Engineer: The starting design is an antibody Fv against a DUF2218 domain-containing protein from Roseobacteraceae.

Target: MQLHSTFSTQRGGRYLSALCHHFGRKVEAWCDADTGWVTFPFGRCDLKQDVSGLRLVISATSQADLDRVVQVVTSHLERFAFLEHPELEWNHPAETSPSAMSEPTPHH

Starting design: VH: QVQLQQSGPELVKPGASVKISCKASGYTFTEYLINWVKQRPGQGLEWIGRIYPKNGYINYSEKFKGKATLTADKSSSTAYMHLSSLTSVDSAVYFCARSSMDFDDDDLLDYWGQGTSVTVSS VL: DILLTQSPAILSVSPGERVSLSCRASQSIDRGLHWYQQRTNGSPRPLIKYATELLSGIPSRFSGSGSGTDFTLNINSVESEDIADYFCQQGYNIPLTFGAGTKLELK

Predicted structure:
Amino acid sequence: MQLHSTFSTQRGGRYLSALCHHFGRKVEAWCDADTGWVTFPFGRCDLKQDVSGLRLVISATSQADLDRVVQVVTSHLERFAFLEHPELEWNHPAETSPSAMSEPTPHH
Amino acid sequence: QVQLQQSGPELVKPGASVKISCKASGYTFTEYLINWVKQRPGQGLEWIGRIYPKNGYINYSEKFKGKATLTADKSSSTAYMHLSSLTSVDSAVYFCARSSMDFDDDDLLDYWGQGTSVTVSS
Amino acid sequence: DILLTQSPAILSVSPGERVSLSCRASQSIDRGLHWYQQRTNGSPRPLIKYATELLSGIPSRFSGSGSGTDFTLNINSVESEDIADYFCQQGYNIPLTFGAGTKLELK
């Protein structure tokens, strides 16, 4: 089970590094300048940044664990990026979209 | 009532291995972490590692990598620790202890087993 | 690894005395410190979580204070049942680490 979110920012590298180093206190995590990952007991977060922002992909084996990853990742990004007031939207993968005209899927 | 029941005392020779069990009851075994802690007389407590029984996710203390192997059996609600290549410094009481899956709880060990004494005679 | 230093190593007191047990961390751990009681031949029992939060079923004579690097467990009127070892534990980082303990004795 997966969800995706994108946070538009010029500080994507800063937040990528902050999230991976912070979570790495208690769980396995790794990053370089542009990509990273964190493995929680209850799921995984993959991170990628570029000049447009920070892309987050979370995965878990159950809905309850997926909700745990959403809560943990969202709350920590909100703390690190408090001056930018992030409002993350978590969406299913777009490969099941009924519109080929690049309209985003509704929030779930 | 949450309970962690450990296997009985072990008396073994140097070079041997032991496998300690920790049977959980009174809660959903797959919803919590099981930690393992070593206590030597006068040396205090040392964290060995923890396991998430639902999927086998493990963290080891670096000191115990290669010494301890953690496993869990969901069907019997039992966690195990295997200790290999035992020497006199491995003589200790070993505890299992439960902790929450909540990342923000800072790893409180809320319920402990009764302890398993391992004595390595030389 | 985060080192926790407990003092004193042994504390001898009379019933009814107020005692304070110290735990100092080698780096800031915010409020990520827990206190445990262990009676002779017993398992550790949590008393205080997150430096200050009294756990359910623990007598109100126990309290905790501190944050960052300097933490205190208080017993405001020691009773004979309080004779035990007391350990602090940090859960801020893995590996989890423990103080060496304070042994509380009656005079």
């Amino acid at each position: 089970m997966q969800l995706h979110s994108t946070f538009s920012t010029q500080r994507g590298g800063r937040y990528l590094s902050a999230l991976c180093h912070h979570f790495g206190r208690k769980v396995e995590a790794w990053c370089d300048a542009d990509t990273g990952w964190v493995t929680f007991p209850f799921g995984r977060c993959d991170l990628k940044q570029d000049v447009s922002g920070l892309r987050l992909v979370i995965s878990a084996t159950s809905q309850a664990d997926l909700d745990r990853v959403v809560q943990v990742v969202t709350s920590h990004l909100e703390r690190f990026a408090f001056l930018e007031h992030p409002e993350l939207e978590w969406n299913h993968p777009a490969e099941t979209s009924p519109s080929a005209m690049s309209e985003p899927t509704p929030h779930h | 009532q949450v309970q962690l029941q450990q296997s009985g005392p072990e008396l073994v020779k140097p070079g041997a291995s032991v496998k300690i069990s920790c049977k959980a009851s009174g809660y959903t075994f797959t919803e919590y972490l099981i930690n393992w802690v070593k206590q030597r007389p006068g040396q205090g407590l040392e964290w060995i590692g923890r396991i998430y029984p639902k999927n086998g996710y493990i963290n080891y203390s670096e000191k115990f990598k290669g010494k301890a192997t953690l496993t869990a059996d969901k069907s019997s609600s039992t966690a195990y620790m295997h200790l290999s290549s035992l020497t006199s410094v491995d003589s200790a009481v070993y505890f299992c202890a439960r902790s929450s899956m909540d990342f923000d709880d800072d790893d409180l060990l809320d319920y402990w087993g009764q302890g398993t004494s391992v004595t390595v005679s030389s | 690894d985060i080192l926790l230093t407990q003092s004193p190593a042994i504390l001898s007191v009379s019933p009814g005395e107020r005692v304070s047990l110290s735990c100092r961390a080698s780096q800031s751990i915010d409020r990520g410190l827990h206190w445990y009681q262990q009676r002779t031949n017993g398992s550790p029992r949590p008393l205080i979580k997150y430096a200050t939060e009294l756990l359910s079923g623990i007598p109100s004579r126990f309290s905790g204070s501190g944050s960052g690097t300097d933490f205190t467990l208080n017993i405001n009127s020691v009773e004979s049942e309080d004779i035990a070892d007391y350990f602090c534990q940090q859960g801020y980082n893995i590996p989890l680490t423990f103080g060496a303990g304070t042994k509380l004795e009656l005079k």

How does it sit?

Analyst: All structures and binding effects here are model predictions, not experimental findings. Numbering runs sequentially along each chain. VH CDR-H2 covers the target's P41 loop, while VH F103 in CDR-H3 nestles among target F23, K26, F40, V72 and H76. VL CDR-L3 meets target R25 and K26 at a helix end.

Engineer: The first round is VH Y52L+K54Y. Y52 rests on target P41, and K54 salt-bridges target D65. I claim it beats the start. Agree?

Analyst: Agree, it is predicted to bind better and becomes the current lead. Both new side chains reach target F42, and Y54 hydrogen-bonds to D65. Covering that hydrophobic loop may outweigh the lost salt bridge.

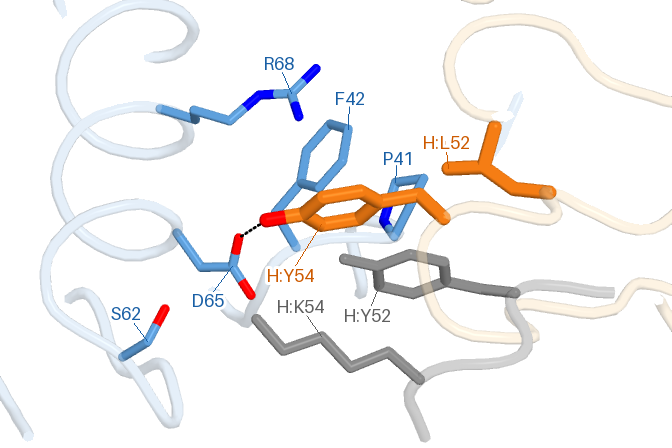
VH Y52L+K54Y near target P41, F42 and D65, with old side chains gray, new ones orange and target residues blue. In every panel, a dashed line is a polar contact in that particular model; a bond that most other predictions lack is treated as absent in the text.

Engineer: VH N55 hydrogen-bonds to target P41's backbone, and VL N93 lies against target R25. Does VH N55A + VL N93D improve or spoil predicted binding?

Analyst: The prediction is that it spoils it. A55 loses contact, and D93 only grazes R25, so the added charge apparently finds no partner.

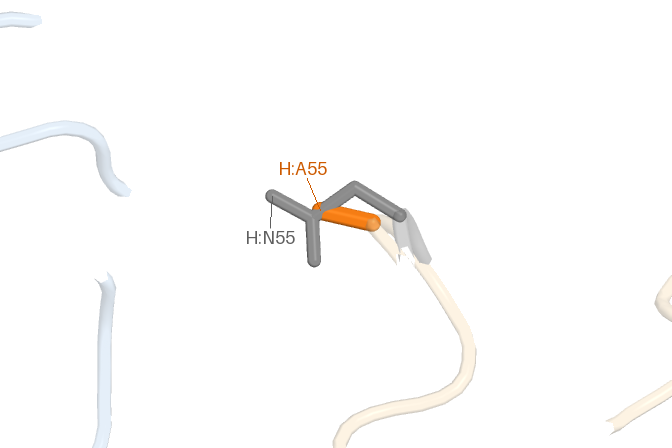
VH N55A, with no target residue close enough to draw.

Engineer: What is expected of VH Y57V+D105A? Y57 covers target F40 and P41; D105's backbone bonds to target K26.

Analyst: Binding is predicted to be much weaker. A105 keeps the backbone bond, but V57 reaches only P41. Valine may be too short to replace the ring.

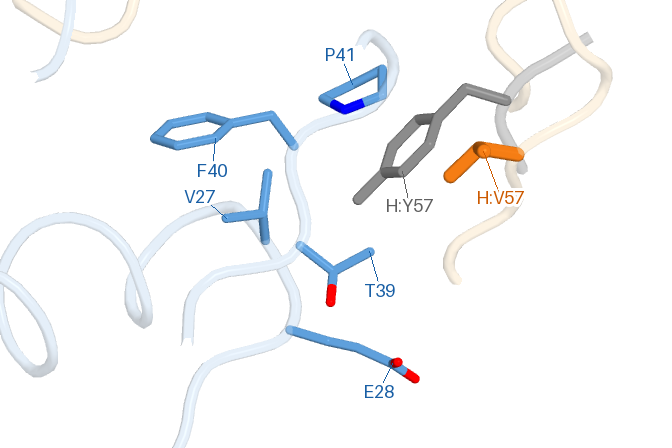
VH Y57V near target T39, F40 and P41.

Engineer: VH L52 touches target P41 and F42, and D107 salt-bridges target K26. I claim VH L52Y+D107G beats the current lead.

Analyst: Disagree; predicted binding is worse. Y52 misses F42, and glycine gives up the salt bridge. VH D106 pairs with K26 instead, apparently without making up the loss.

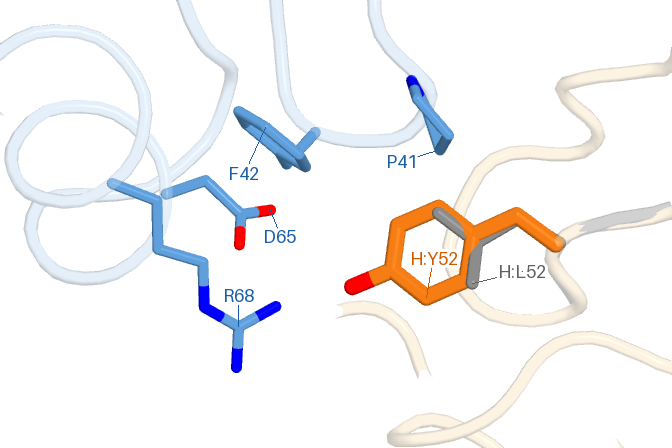
VH L52Y near target P41, F42 and D65.

Engineer: Does VH Y57F+D102R + VL G91V help or hurt? Y57 covers target F40 and P41, D102's backbone bonds to target K26, and G91 has no stable contact.

Analyst: It is predicted to hurt badly. No reliable binding mode emerges, so contacts cannot identify a cause.

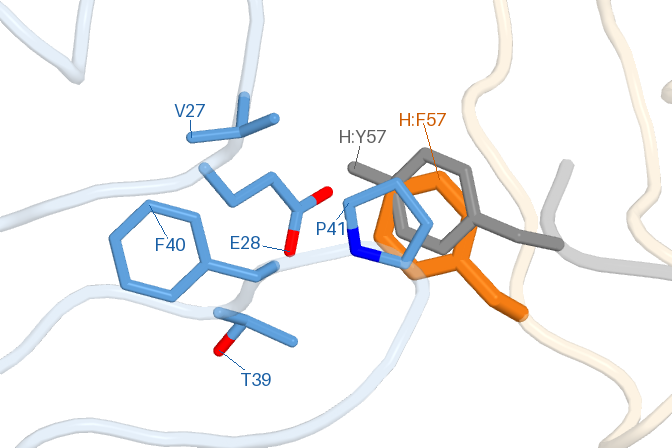
VH Y57F near target T39, F40 and P41.

Engineer: What about VH Y57L+F103I+D106Y + VL Y92H? Y57 covers target F40 and P41, F103 sits among target F23, F40 and V72, and D106 and Y92 hold target R25.

Analyst: Expected binding is greatly diminished, with no trustworthy placement. Replacing three aromatic side chains and a salt-bridging acid together may be too much.

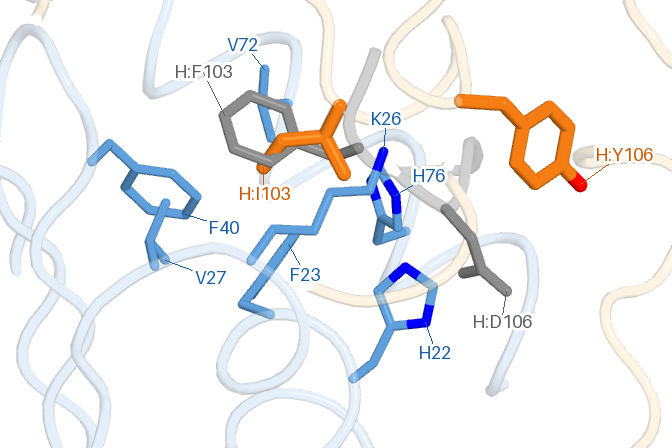
VH F103I+D106Y near target F23, K26, F40 and V72.

Engineer: Next is VH N59A+D106W + VL Y92N. N59 brushes target K26, D106 salt-bridges target R25, and Y92 packs and bonds there. I say its predicted binding is better.

Analyst: Disagree; it is modelled as worse. The binder shifts, and W106 lies across target K26, V27 and P41, while A59 and N92 contribute little. The new packing seemingly cannot replace the hold on R25.

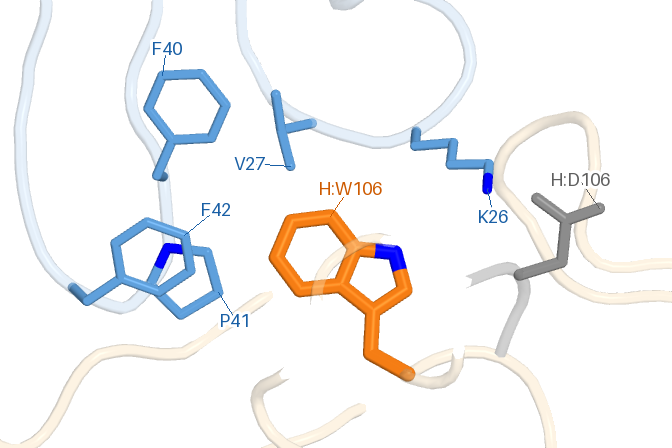
VH D106W near target K26, V27 and P41.

Engineer: Does VH M101L+D105R + VL I29V+D30S improve or spoil things? M101 touches target P41, D105's backbone bonds to target K26, and the VL pair makes no lasting contact.

Analyst: It improves predicted binding and becomes the current lead. L101 covers P41 and F42, R105 keeps the backbone bond, and the VL pair stays clear. Better loop coverage is plausible, though no mutation is isolated.

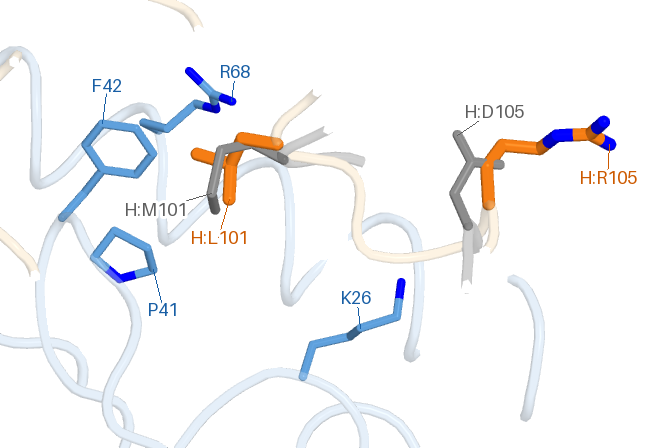
VH M101L+D105R near target K26, P41 and F42.

Engineer: What is the outlook for VH Y54W+Y57R+L101F+D107E? Y54 contacts target F42 and D65, Y57 and L101 touch target P41, and D107 pairs with target K26.

Analyst: Predicted binding is far weaker, without a credible pose. Extra bulk might crowd the loop, but that is a guess.

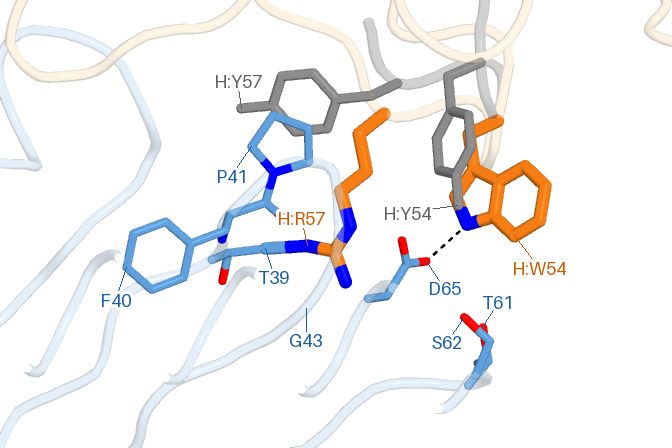
VH Y57R+Y54W near target F40, P41 and D65.

Engineer: Now VH Y57F+L108P + VL I94L. Y57 touches target P41, L108 has no stable contact, and I94 holds target R25 and K26. Better, I claim.

Analyst: Disagree; the prediction is worse. F57 and L94 preserve their contacts, but VH D107 releases K26 and D106 takes over. The neighboring proline may reshape CDR-H3.

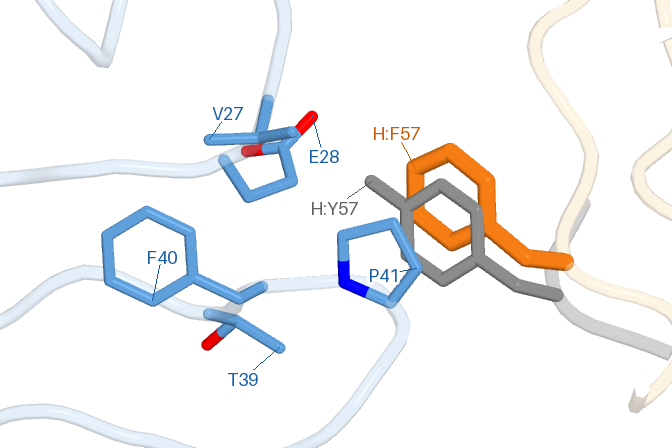
VH Y57F near target V27, F40 and P41.

Engineer: Does VH Y57F+D102R + VL L55V help or hurt? Y57 touches target P41, D102's backbone bonds to target K26, and L55 is out of contact.

Analyst: Seemingly neither in the prediction, so the current lead stays. Both VH contacts survive. Position 102 binds through its backbone, which may explain why charge reversal is tolerated here.

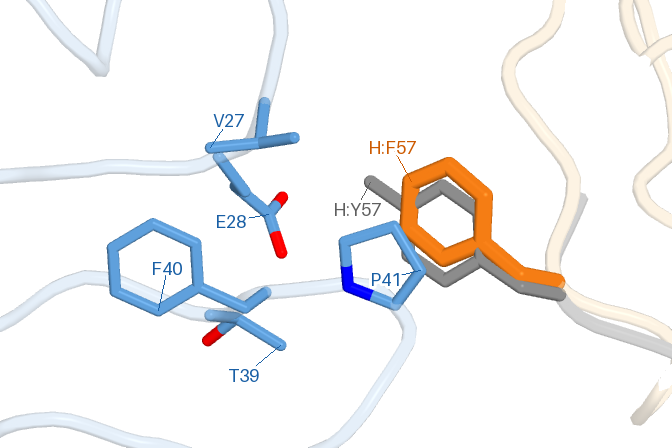
VH Y57F near target V27, F40 and P41.

Engineer: What is expected from VH D102A+D106V? D102 has that backbone bond to target K26, and D106 salt-bridges target R25.

Analyst: Modelled binding is much poorer. A102 keeps its bond, but V106 merely skims K26, and VH D104 loses target H22, H76 and R79. Losing polar anchors on this basic surface is a likely cause.

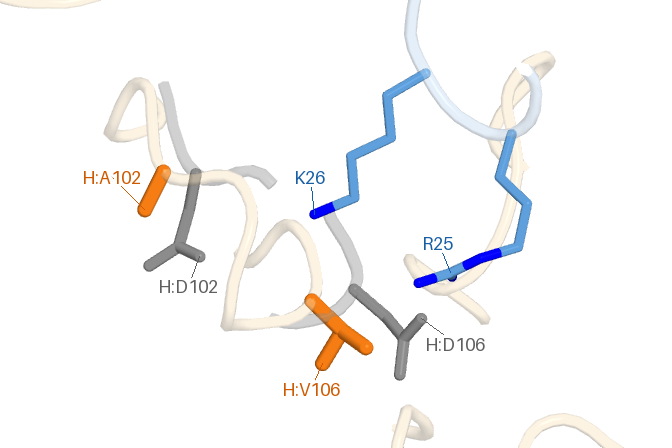
VH D102A+D106V near target R25 and K26.

Engineer: Take VH L52Y+R105K+D107G + VL L54S. L52 touches target F42, R105 and D107 hold target K26, and L54 has no stable contact. I claim an improvement.

Analyst: Disagree; computed binding is worse. K105 and G107 disengage, Y52 sits on target P41, and VH Y54 loses F42 and D65. As before, tyrosine at 52 may disturb its neighbor.

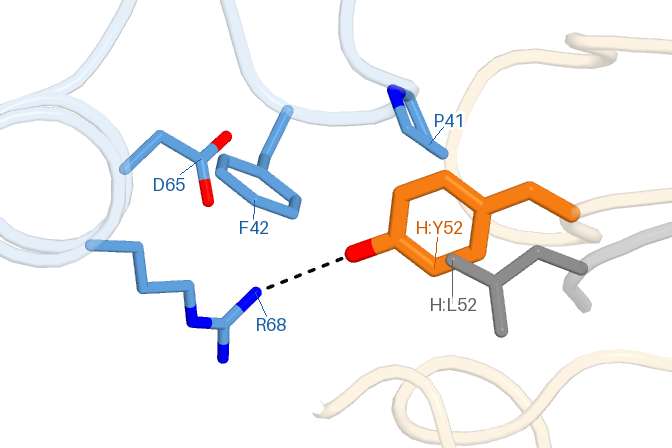
VH L52Y near target P41, F42 and D65.

Engineer: Does VH Y57F+S99E+D102R improve or spoil predicted binding? Y57 touches target P41, S99 has no steady partner, and D102's backbone bonds to target K26.

Analyst: It is predicted to improve it, giving a new current lead. The binder shifts: E99 salt-bridges K26, F57 lies along target R25 through E28, and R102 keeps its bond. Y57F+D102R brought no gain in other combinations, which suggests E99 matters, though it is never tried alone.

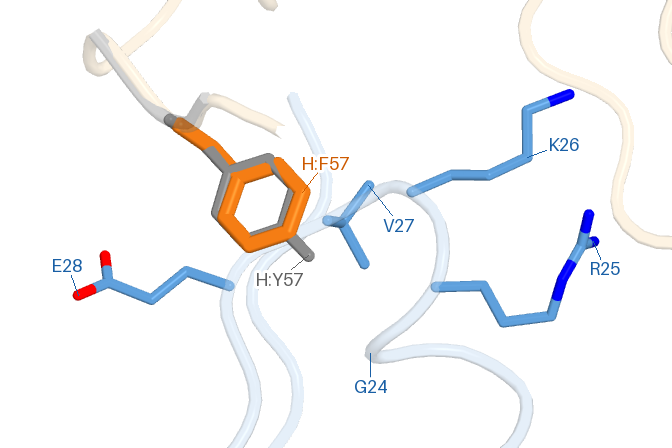
VH Y57F near target R25, K26, V27 and E28.

Engineer: What should VH L108P+L109M do? Neither leucine consistently touches the target.

Analyst: Binding is expected to stay about the same, so it is not kept. Both positions stay out of contact, and gains and losses around target R25 and K26 may cancel.

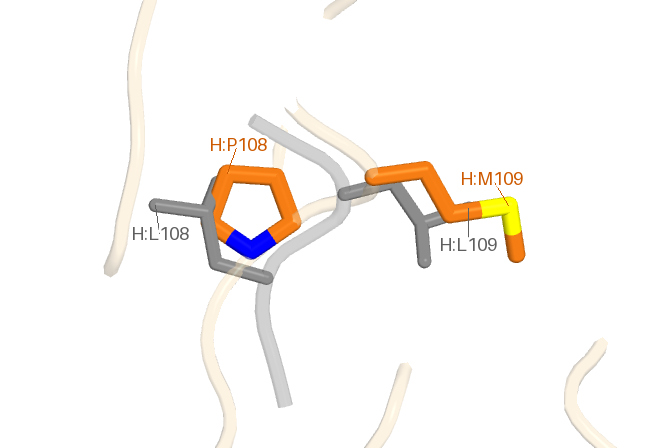
VH L108P+L109M, with no target residue close enough to draw.

Engineer: Consider VH R50F + VL Y92M+I94K. R50 bonds to target R25's backbone while close to the like charges of R25 and K26. Y92's backbone bonds to R25, and I94 grazes it. I say this is predicted to bind better.

Analyst: Disagree; it is expected to bind worse. F50 rests against K26 without the hydrogen bond, M92 keeps its bond, and K94 brings positive charge near both residues. That may cancel any relief from removing arginine.

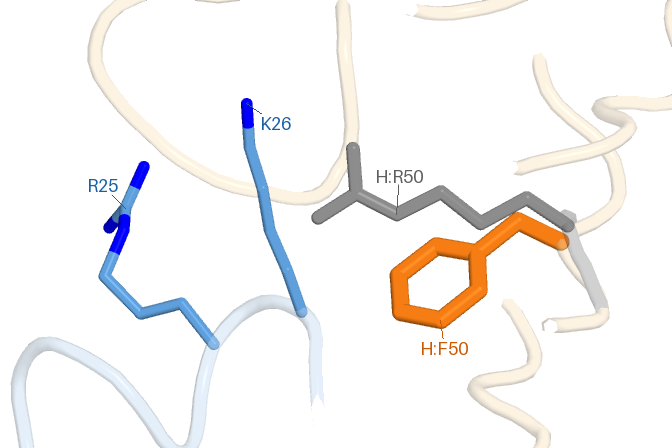
VH R50F near target R25 and K26.

Engineer: Does VH L33T+Y54H+D104Y + VL G91H help or hurt? L33 touches target K26, Y54 covers target F40 and P41, D104 salt-bridges target R79, and G91 brushes target R25.

Analyst: It hurts predicted binding severely, leaving no dependable pose. Lost packing, a lost acid or crowding at VL 91 could each contribute.

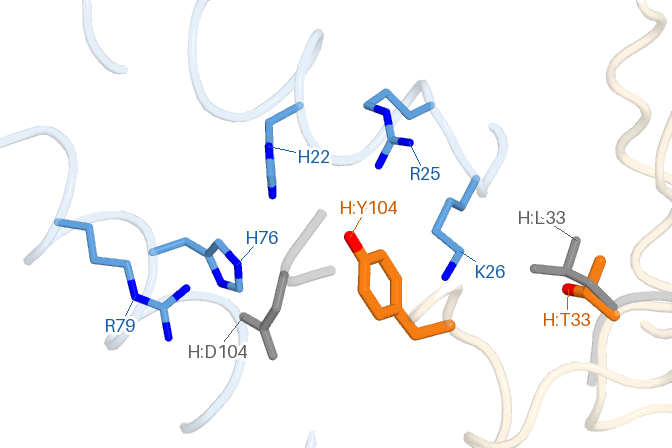
VH D104Y+L33T near target K26, H76 and R79.

Engineer: Which design is best overall?

Analyst: The one carrying VH Y52L+K54Y+Y57F+S99E+M101L+D102R+D105R + VL I29V+D30S. Its predicted binding is far better than the start's, with a confidently modelled interface.

Final design: VH: QVQLQQSGPELVKPGASVKISCKASGYTFTEYLINWVKQRPGQGLEWIGRILPYNGFINYSEKFKGKATLTADKSSSTAYMHLSSLTSVDSAVYFCARESLRFDRDDLLDYWGQGTSVTVSS VL: DILLTQSPAILSVSPGERVSLSCRASQSVSRGLHWYQQRTNGSPRPLIKYATELLSGIPSRFSGSGSGTDFTLNINSVESEDIADYFCQQGYNIPLTFGAGTKLELK

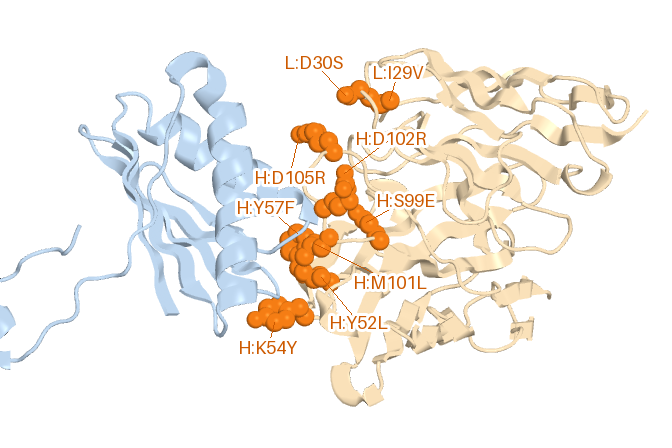
The final complex, with target pale blue, binder pale orange and changed side chains as orange spheres.

Engineer: So what does this target want?

Analyst: The predictions favor acids facing its basic residues: VH E99 and D107 at target K26, D107 also at R25, D104 at R79 and E31 at R68. Hydrogen bonds from VH R50, N59 and VL Y92 further secure R25.

They also favor hydrophobic cover: VH F103 among target F23, F40 and V72, leucines at VH 52 and 101 with tyrosine at 54 over P41, and an aromatic ring at VH 57.

They disfavor variants that strip acids from VH 104, 106 or 107, restore tyrosine at VH 52, or enlarge VL G91. Those mutations always come with others, so each warning is an inference.